An isoleucine on a strand, with acidic side chains nearby, marks this site on an RNA 2',3'-cyclic phosphodiesterase from the Bacteroidota/Chlorobiota group. The binder is a miniprotein of 86 residues. All structures and binding effects described here are computed from modelled interfaces, not measured.

Target sequence: MQILEKFRVFLSLNPSEAEKELLKADQQNVRSLLKDANIRWEDPEKFHLTLRFLGDIESDKIERLCSTLDRLKFDFTEIEYETTETGFFPDTKYPNVIFAGLKEINNHSQTLVEFIDKIIINFGVKPEKRFIPHITFGRFSRKKRYKLGSDIKYKLLHQKIIFASFFLMKSILTPEGSNYEIINEFSFLK

Starting binder: MRVKRILENLIKIASQAPFTKVFLKAVKKALKALLKEAKKEGDFPIDEKEAEKKYDEFQKKSDNYKDGEDNKGFIKVLEKLLKKFD

This is the structural model for those sequences.
């Protein structure tokens, strides 16, 4: 039995480079309002909306995963979101993550995630119970806990973002943080 | 086309957002990225040189922005660019 390399992978919706520039503007505004917080701000080039984390998948299973997922593109049109306001995980008391909150315009993403869940269970992935659309702007330091006030929300530009594809992404951990590579793009064809 | 729809969204934001030099810089960078994407994706139904001319016009206007100037001139340039995507 040979031990195969595993890829740490997730499925995402990725904004265009043009759309990332306005997300960057929203992030910079929020950063100026939280300059005293110890936050590691995400590189705008890495902005994405995670559909599902898949965890570690054996490299020899990636081709079959892609061919199975590819069938979904015939069931979906473009997915549209609008940015709303900042959000925080798990809450504002001692947050770990600050993100751009999003409202979906045509409500197709929940169905896409449900179809994804039916596929990924065949690859040993236990799907998460919930799907909360968001784009991470930054991560709070665990060493120096920062307490926000109750119900803090910063308004965003209300940017409409058009997703024409979903992506299988590889996450590579480096000393400088996670880097992402696109394994495959699944362009919506419905 | 997706490029055209993203440009329409950009024009809508530019019409509604506070009109500052920082915001105009973000719009300029978004526009540059959008034109590059259009070329790469084959969504560029119009003369690339003419689109670059409209981008240069927007860039020059943005660099010369003065406090109190309204957004109407900027929106006109963006709308003229939008007409190049049919």
């Amino acid at each position: 039995m040979q031990i195969l390399e595993k890829f740490r992978v997730f499925l995402s919706l990725n904004p265009s480079e043009a759309e990332k520039e306005l997300l960057k503007a929203d992030q910079q505004n929020v950063r100026s309002l939280l300059k005293d917080a110890n936050i590691r701000w995400e590189d705008p080039e890495k902005f994405h909306l995670t559909l599902r984390f898949l965890g570690d998948i054996e490299s020899d299973k990636i081709e079959r995963l892609c061919s199975t997922l590819d069938r979904l593109k015939f069931d979906f049109t473009e997915i549209e979101y609008e940015t709303t306001e900042t959000g925080f995980f798990p809450d504002t008391k001692y947050p770990n993550v600050i993100f751009a909150g999003l409202k979906e315009i045509n409500n197709h993403s929940q169905t896409l995630v449900e179809f994804i869940d039916k596929i990924i269970i065949n690859f040993g992935v236990k799907p998460e119970k919930r799907f909360i659309p968001h784009i991470t702007f930054g991560r709070f330091s665990r060493k120096k806990r920062y307490k926000l006030g109750s119900d803090i929300k910063y308004k965003l530009l209300h940017q409409k973002i058009i997703f024409a594809s979903f992506f299988l992404m590889k996450s590579i951990l480096t000393p400088e943080g996670s880097n992402y590579e696109i394994i495959n793009e699944f362009s919506f064809l419905k | 086309m997706r490029v055209k729809r993203i440009l329409e969204n950009l024009i809508k934001i530019a019409s509604q957002a506070p009109f500052t030099k920082v915001f105009l810089k973000a719009v300029k960078k978004a526009l540059k990225a959008l034109l590059k994407e259009a070329k790469k994706e084959g969504d560029f139904p119009i003369d690339e040189k003419e689109a670059e001319k409209k981008y240069d016009e927007f860039q020059k206007k943005s660099d010369n922005y003065k406090d109190g100037e309204d957004n109407k001139g900027f929106i006109k340039v963006l709308e003229k660019l939008l007409k190049k995507f049919d």

That isoleucine is the target's I162. The binder's first helix lies against it and reaches E19, K160 and the acidic pair E78 and E80. Its second helix covers the target's helical E17, A18 and E21, and L157 in a loop. Each variant is made from the working design, the best so far, and compared with it.

## Variant 1: N9T, V22I, G73K

In complex with the target, this variant is predicted to reduce affinity sharply. On the binder's first helix, N9 hydrogen-bonds to the backbone of the target's K160. Threonine rests against Q159 and K160 but loses that bond, perhaps for lack of reach. Positions 22 and 73 make no steady contact before or after, though their effects cannot be separated out.

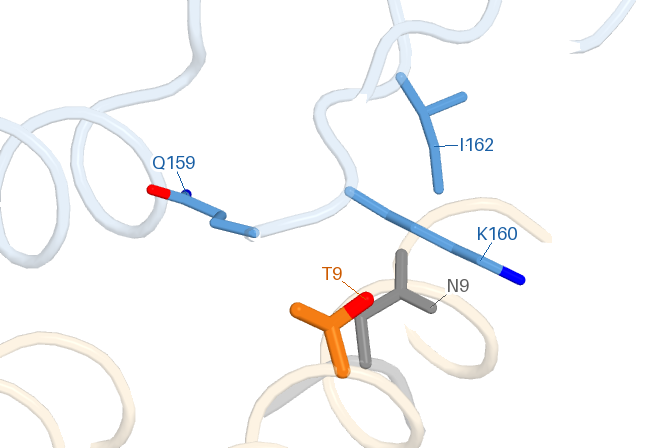
N9T beside target Q159, K160 and I162, with the old side chain gray, the new one orange and target residues blue. Each close-up shows one of several predicted models, with close polar atoms joined by dashes; the text goes by what most predictions agree on, which may be fewer bonds.

## Variant 2: I6R, K29N, E52D

This mutant looks like an improvement in predicted binding. The binder's I6 merely packs on the target's E19. Arginine keeps that contact, adds a salt bridge to it, touches S16 and hydrogen-bonds to the I162 backbone. On the second helix, K29N preserves packing on the target's E21 while removing a positive charge near its K24. Both plausibly help, whereas position 52 makes no steady contact. All three substitutions enter the working design.

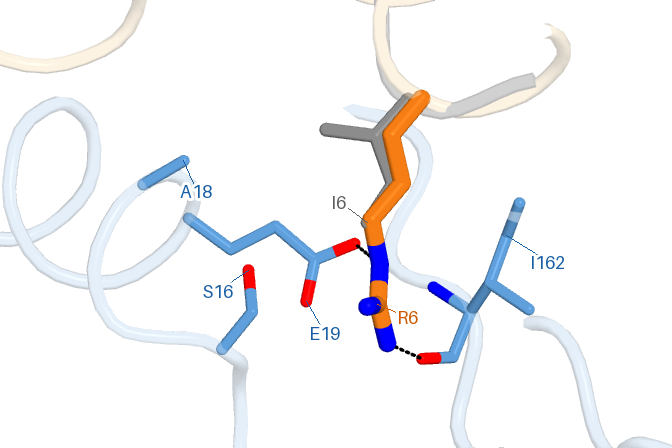
I6R with target S16, A18, E19 and I162.

## Variant 3: R5V, L10M, L34I

The variant behaves as a severely compromised binder in the model. Valine at binder position 5 still touches the target's I162 but cannot form arginine's salt bridges with E78 and E80. M10 loses leucine's contact with target L22, while I34 settles against A18. The binder's R6 also loses its packing on E19 and its backbone hydrogen bond, so the damage may be spread along the first helix.

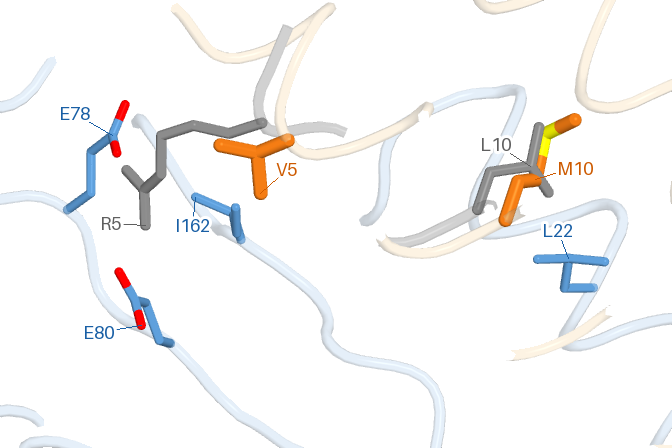
R5V and L10M with target L22, E78, E80 and I162.

## Variant 4: R2F, F23M, E37H

This variant and the working design are predicted to bind about equally. Binder position 2 trades contact with the target's A164 for S16, and methionine replaces phenylalanine against L157. H37 gives up glutamate's hydrogen bond to the target's E17 backbone. These positions seem tolerant, although new packing by the binder's R6, V22 and L34 may offset a loss. The working design stays.

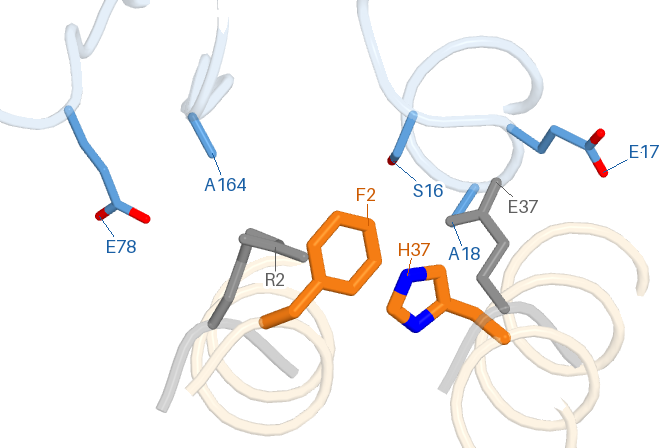
R2F and E37H with target S16, E17, A18, E78 and A164.

## Variant 5: R5H, N29S, E37Q

The variant loses much of its predicted affinity. Histidine, shorter than arginine and mostly uncharged, keeps binder position 5 against the target's I162 without pairing with E78 and E80. S29 still touches target E21, but Q37 loses the bond to E17 and only grazes S16. The binder's R6 again stops packing on E19. No single loss can be assigned the blame.

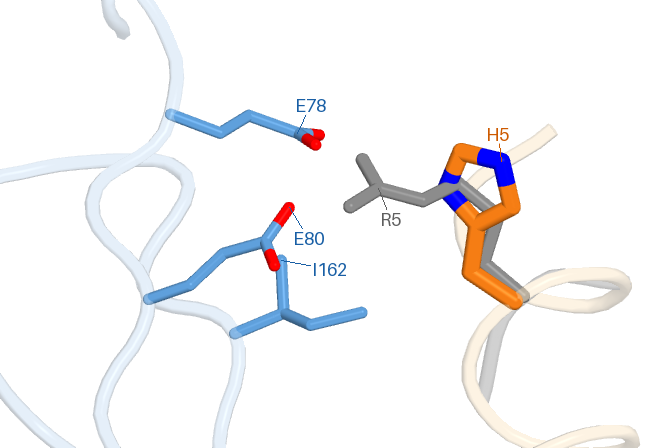
R5H with target E78, E80 and I162.

## Variant 6: F23Y, V27W, E37H

Together these substitutions are strongly affinity-reducing in the model. The binder's Y23 keeps the contact with target L157, adds A25, and hydrogen-bonds to the target's D26 and N29. W27 presses on L22, which valine only brushed, and H37 again lets go of E17. The added contacts do not explain the decline, though extra bulk on the second helix may fit poorly.

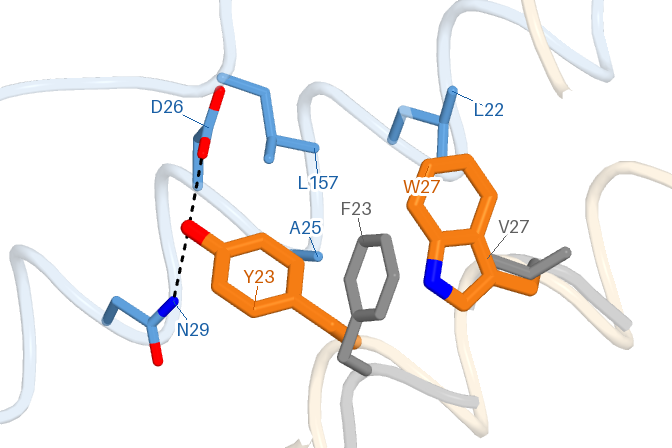
F23Y and V27W with target L22, A25, D26, N29 and L157.

## Variant 7: R2N, R6H, L10A

This mutant looks like a large step backward for predicted binding. No reliable bound arrangement emerges, so its contacts are unknown. It replaces the first-helix side chains that met the target's A164, E19 and L22 with shorter ones, which may leave too little to hold that helix in place.

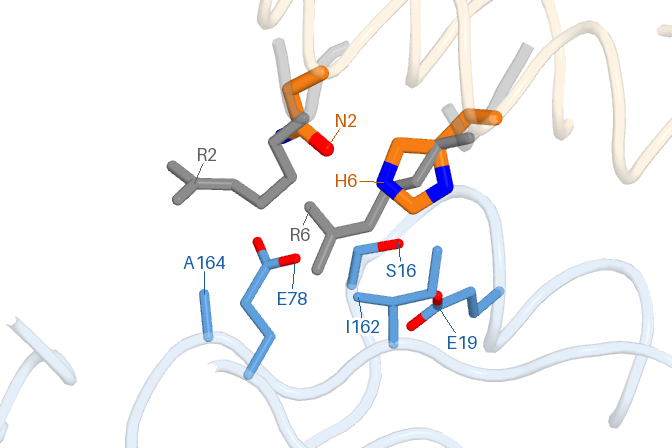
R6H and R2N with target S16, E19, E78, I162 and A164.

## Variant 8: R2I, R6Y, A30V

The variant is modelled as a much poorer binder. Its Y6 lies against the target's E19 but, being neutral, forms no salt bridge, and the bond to the I162 backbone disappears. I2 loses touch with the target, while V30 keeps alanine's contacts with A18 and L22. Packing alone seems a poor replacement for arginine's polar interactions at position 6.

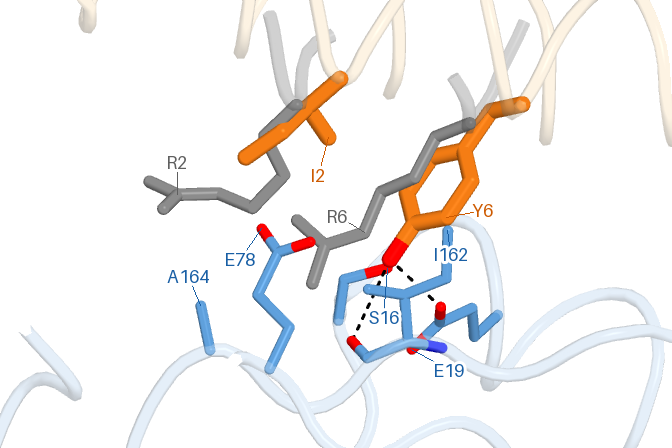
R6Y and R2I with target S16, E19, E78, I162 and A164.

## Variant 9: R2Y, R6A, A33G

Against the working design, this variant is expected to bind far more weakly. The binder's Y2 exchanges contact with target A164 for a hydrogen bond to S16, but A6 retains none of arginine's contacts. G33 lacks the methyl group that rested on the target's E17 and A18, and glycine may also loosen the second helix.

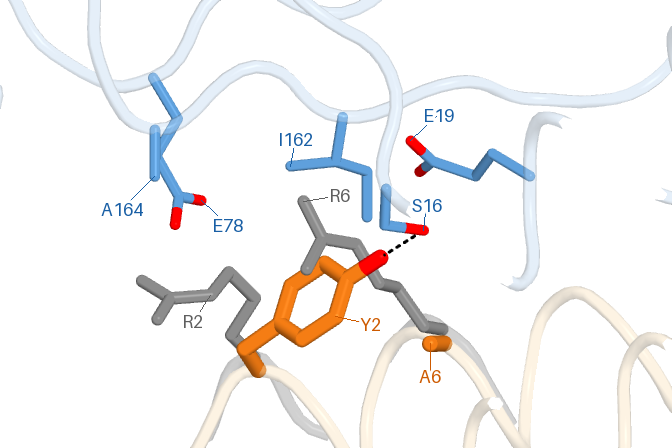
R2Y and R6A with target S16, E19, E78, I162 and A164.

## Variant 10: R2K, R6I, N9L

Predicted affinity falls steeply, and the binder cannot be placed with confidence. Lysine conserves the charge at position 2, but I6 cannot pair with the target's E19, and L9 puts a nonpolar group beside K160, which asparagine only skims in the working design. The starting binder docks with isoleucine at position 6, so that reversion is unlikely to be the whole explanation.

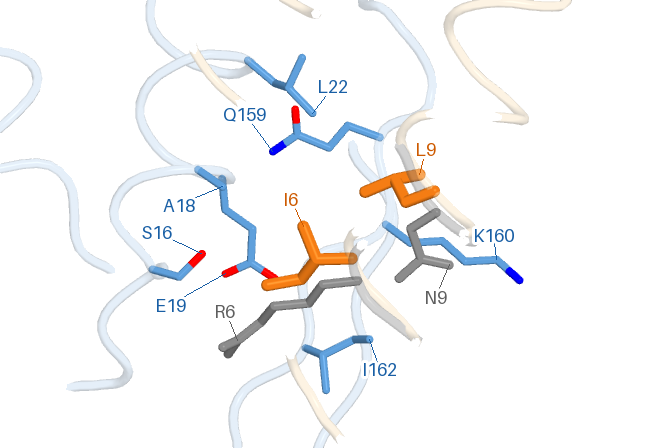
R6I and N9L with target S16, A18, E19, L22, Q159, K160 and I162.

## Variant 11: R6N, N29H, A33I

This combination is predicted to lower affinity greatly. The binder's N6 is polar but short and neutral, and scarcely reaches the target's S16, E19 and I162. Its R2 also leaves A164. On the second helix, H29 gains a hydrogen bond to target E21, and I33 extends alanine's packing to the same glutamate. These gains apparently cannot make up for the losses on the first helix.

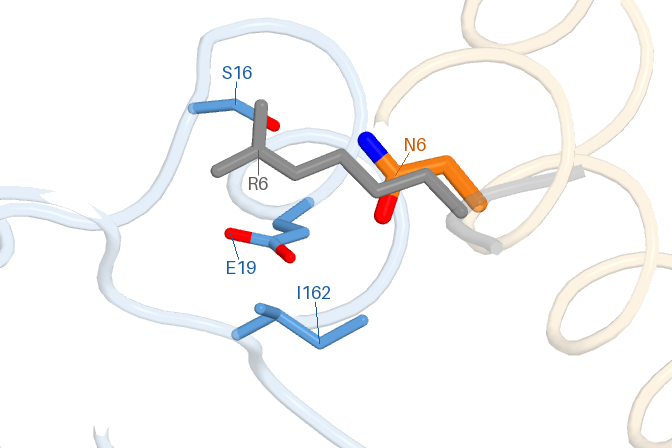
R6N with target S16, E19 and I162.

## Variant 12: R2L, F23L, Q59K

In the model, this mutant looks like a step forward. Binder position 2 moves from the target's A164 to I162, a natural nonpolar partner for leucine. L23 maintains the contact with target L157 using a smaller side chain, and position 59 has no steady contact either way. Better hydrophobic fit is a plausible cause, though no substitution is isolated. All three join the working design.

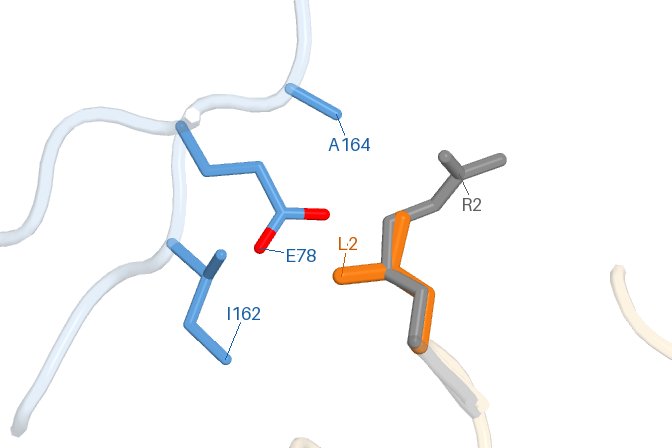
R2L with target E78, I162 and A164.

## Variant 13: L2F, R6P, L10H

The variant behaves as a badly impaired binder in prediction, with no trustworthy bound position. Proline removes the arginine that engages the target's E19 and probably distorts the binder's first helix. Histidine puts a polar ring where leucine met target L22, and phenylalanine replaces the leucine on I162.

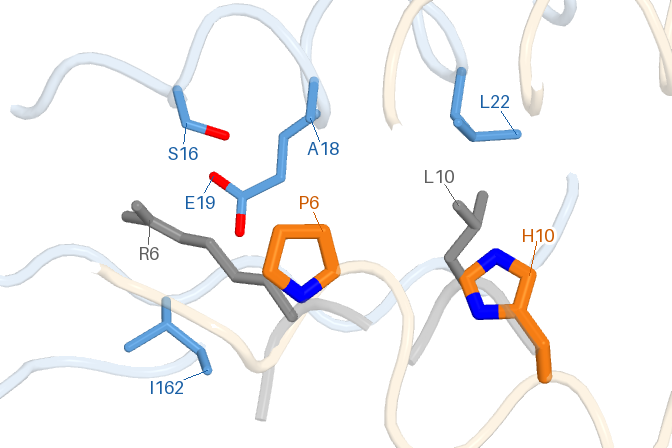
R6P and L10H, with the variant overlaid on the earlier design's pose, beside target S16, A18, E19, L22 and I162.

## Variant 14: R5H, A17H, N29Y

Predicted binding is about the same as for the working design, which is retained. The binder's H5 again forfeits the salt bridges to target E78 and E80, and now hardly meets I162. Y29 packs on E21 without asparagine's hydrogen bond. In a binder loop, however, H17 packs on the target's L157, which alanine only grazed, and bonds to its backbone. This may compensate, and the R5 salt bridges are evidently not indispensable in the model.

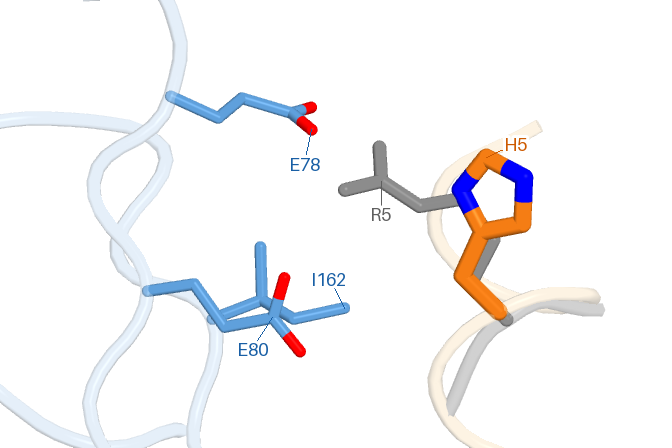
R5H with target E78, E80 and I162.

## Variant 15: L2F, N9D, A26L

The variant loses a great deal of predicted affinity, and its docking is too uncertain to read. Unlike asparagine, the binder's D9 has no side-chain hydrogen to donate to the target's K160 backbone. L26 adds bulk close to target E21, L22 and A25, and F2 enlarges the residue on I162. Any of these could contribute.

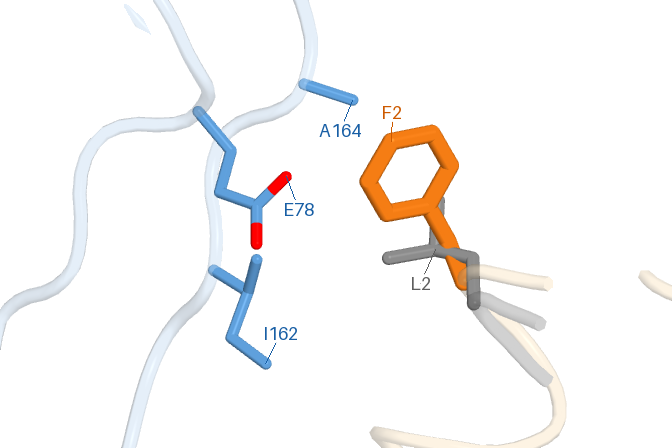
L2F with target E78, I162 and A164.

## What the target wants

The best design overall is variant 12, which carries R2L, I6R, F23L, K29N, E52D and Q59K. It has a confidently modelled interface and is predicted to bind better than the start.

Final binder: MLVKRRLENLIKIASQAPFTKVLLKAVKNALKALLKEAKKEGDFPIDEKEADKKYDEFKKKSDNYKDGEDNKGFIKVLEKLLKKFD

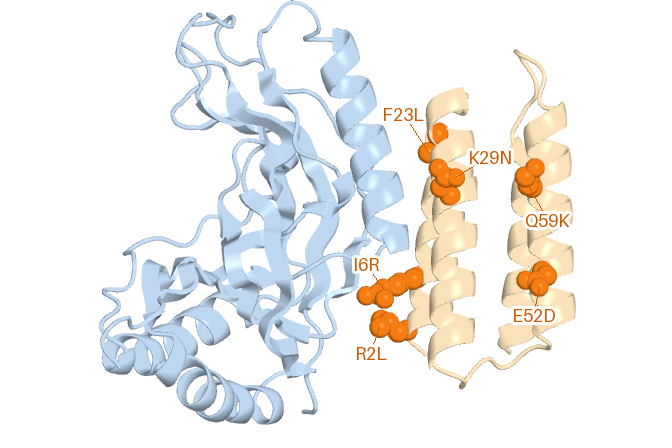
The final complex, with the target pale blue, the binder pale orange and side chains that differ from the start as orange spheres.

The predictions most consistently favor arginine at binder position 6, long enough to pair with the target's E19 and bond to the I162 backbone. Every variant replacing it fares far worse, though always alongside other substitutions. With the same caveat, they favor N9 facing the K160 backbone and L10 against target L22. The binder's R5 complements E78 and E80, but its loss can be tolerated.

Elsewhere the predictions favor moderate nonpolar side chains, with the binder's L2 on I162, L23 on L157, and alanines 30 and 33 over A18. Neutral asparagine at binder position 29 suits the target's E21 without placing a like charge near K24. They disfavor proline or glycine within the contacting helices and, more tentatively, added bulk at binder positions 26 and 27.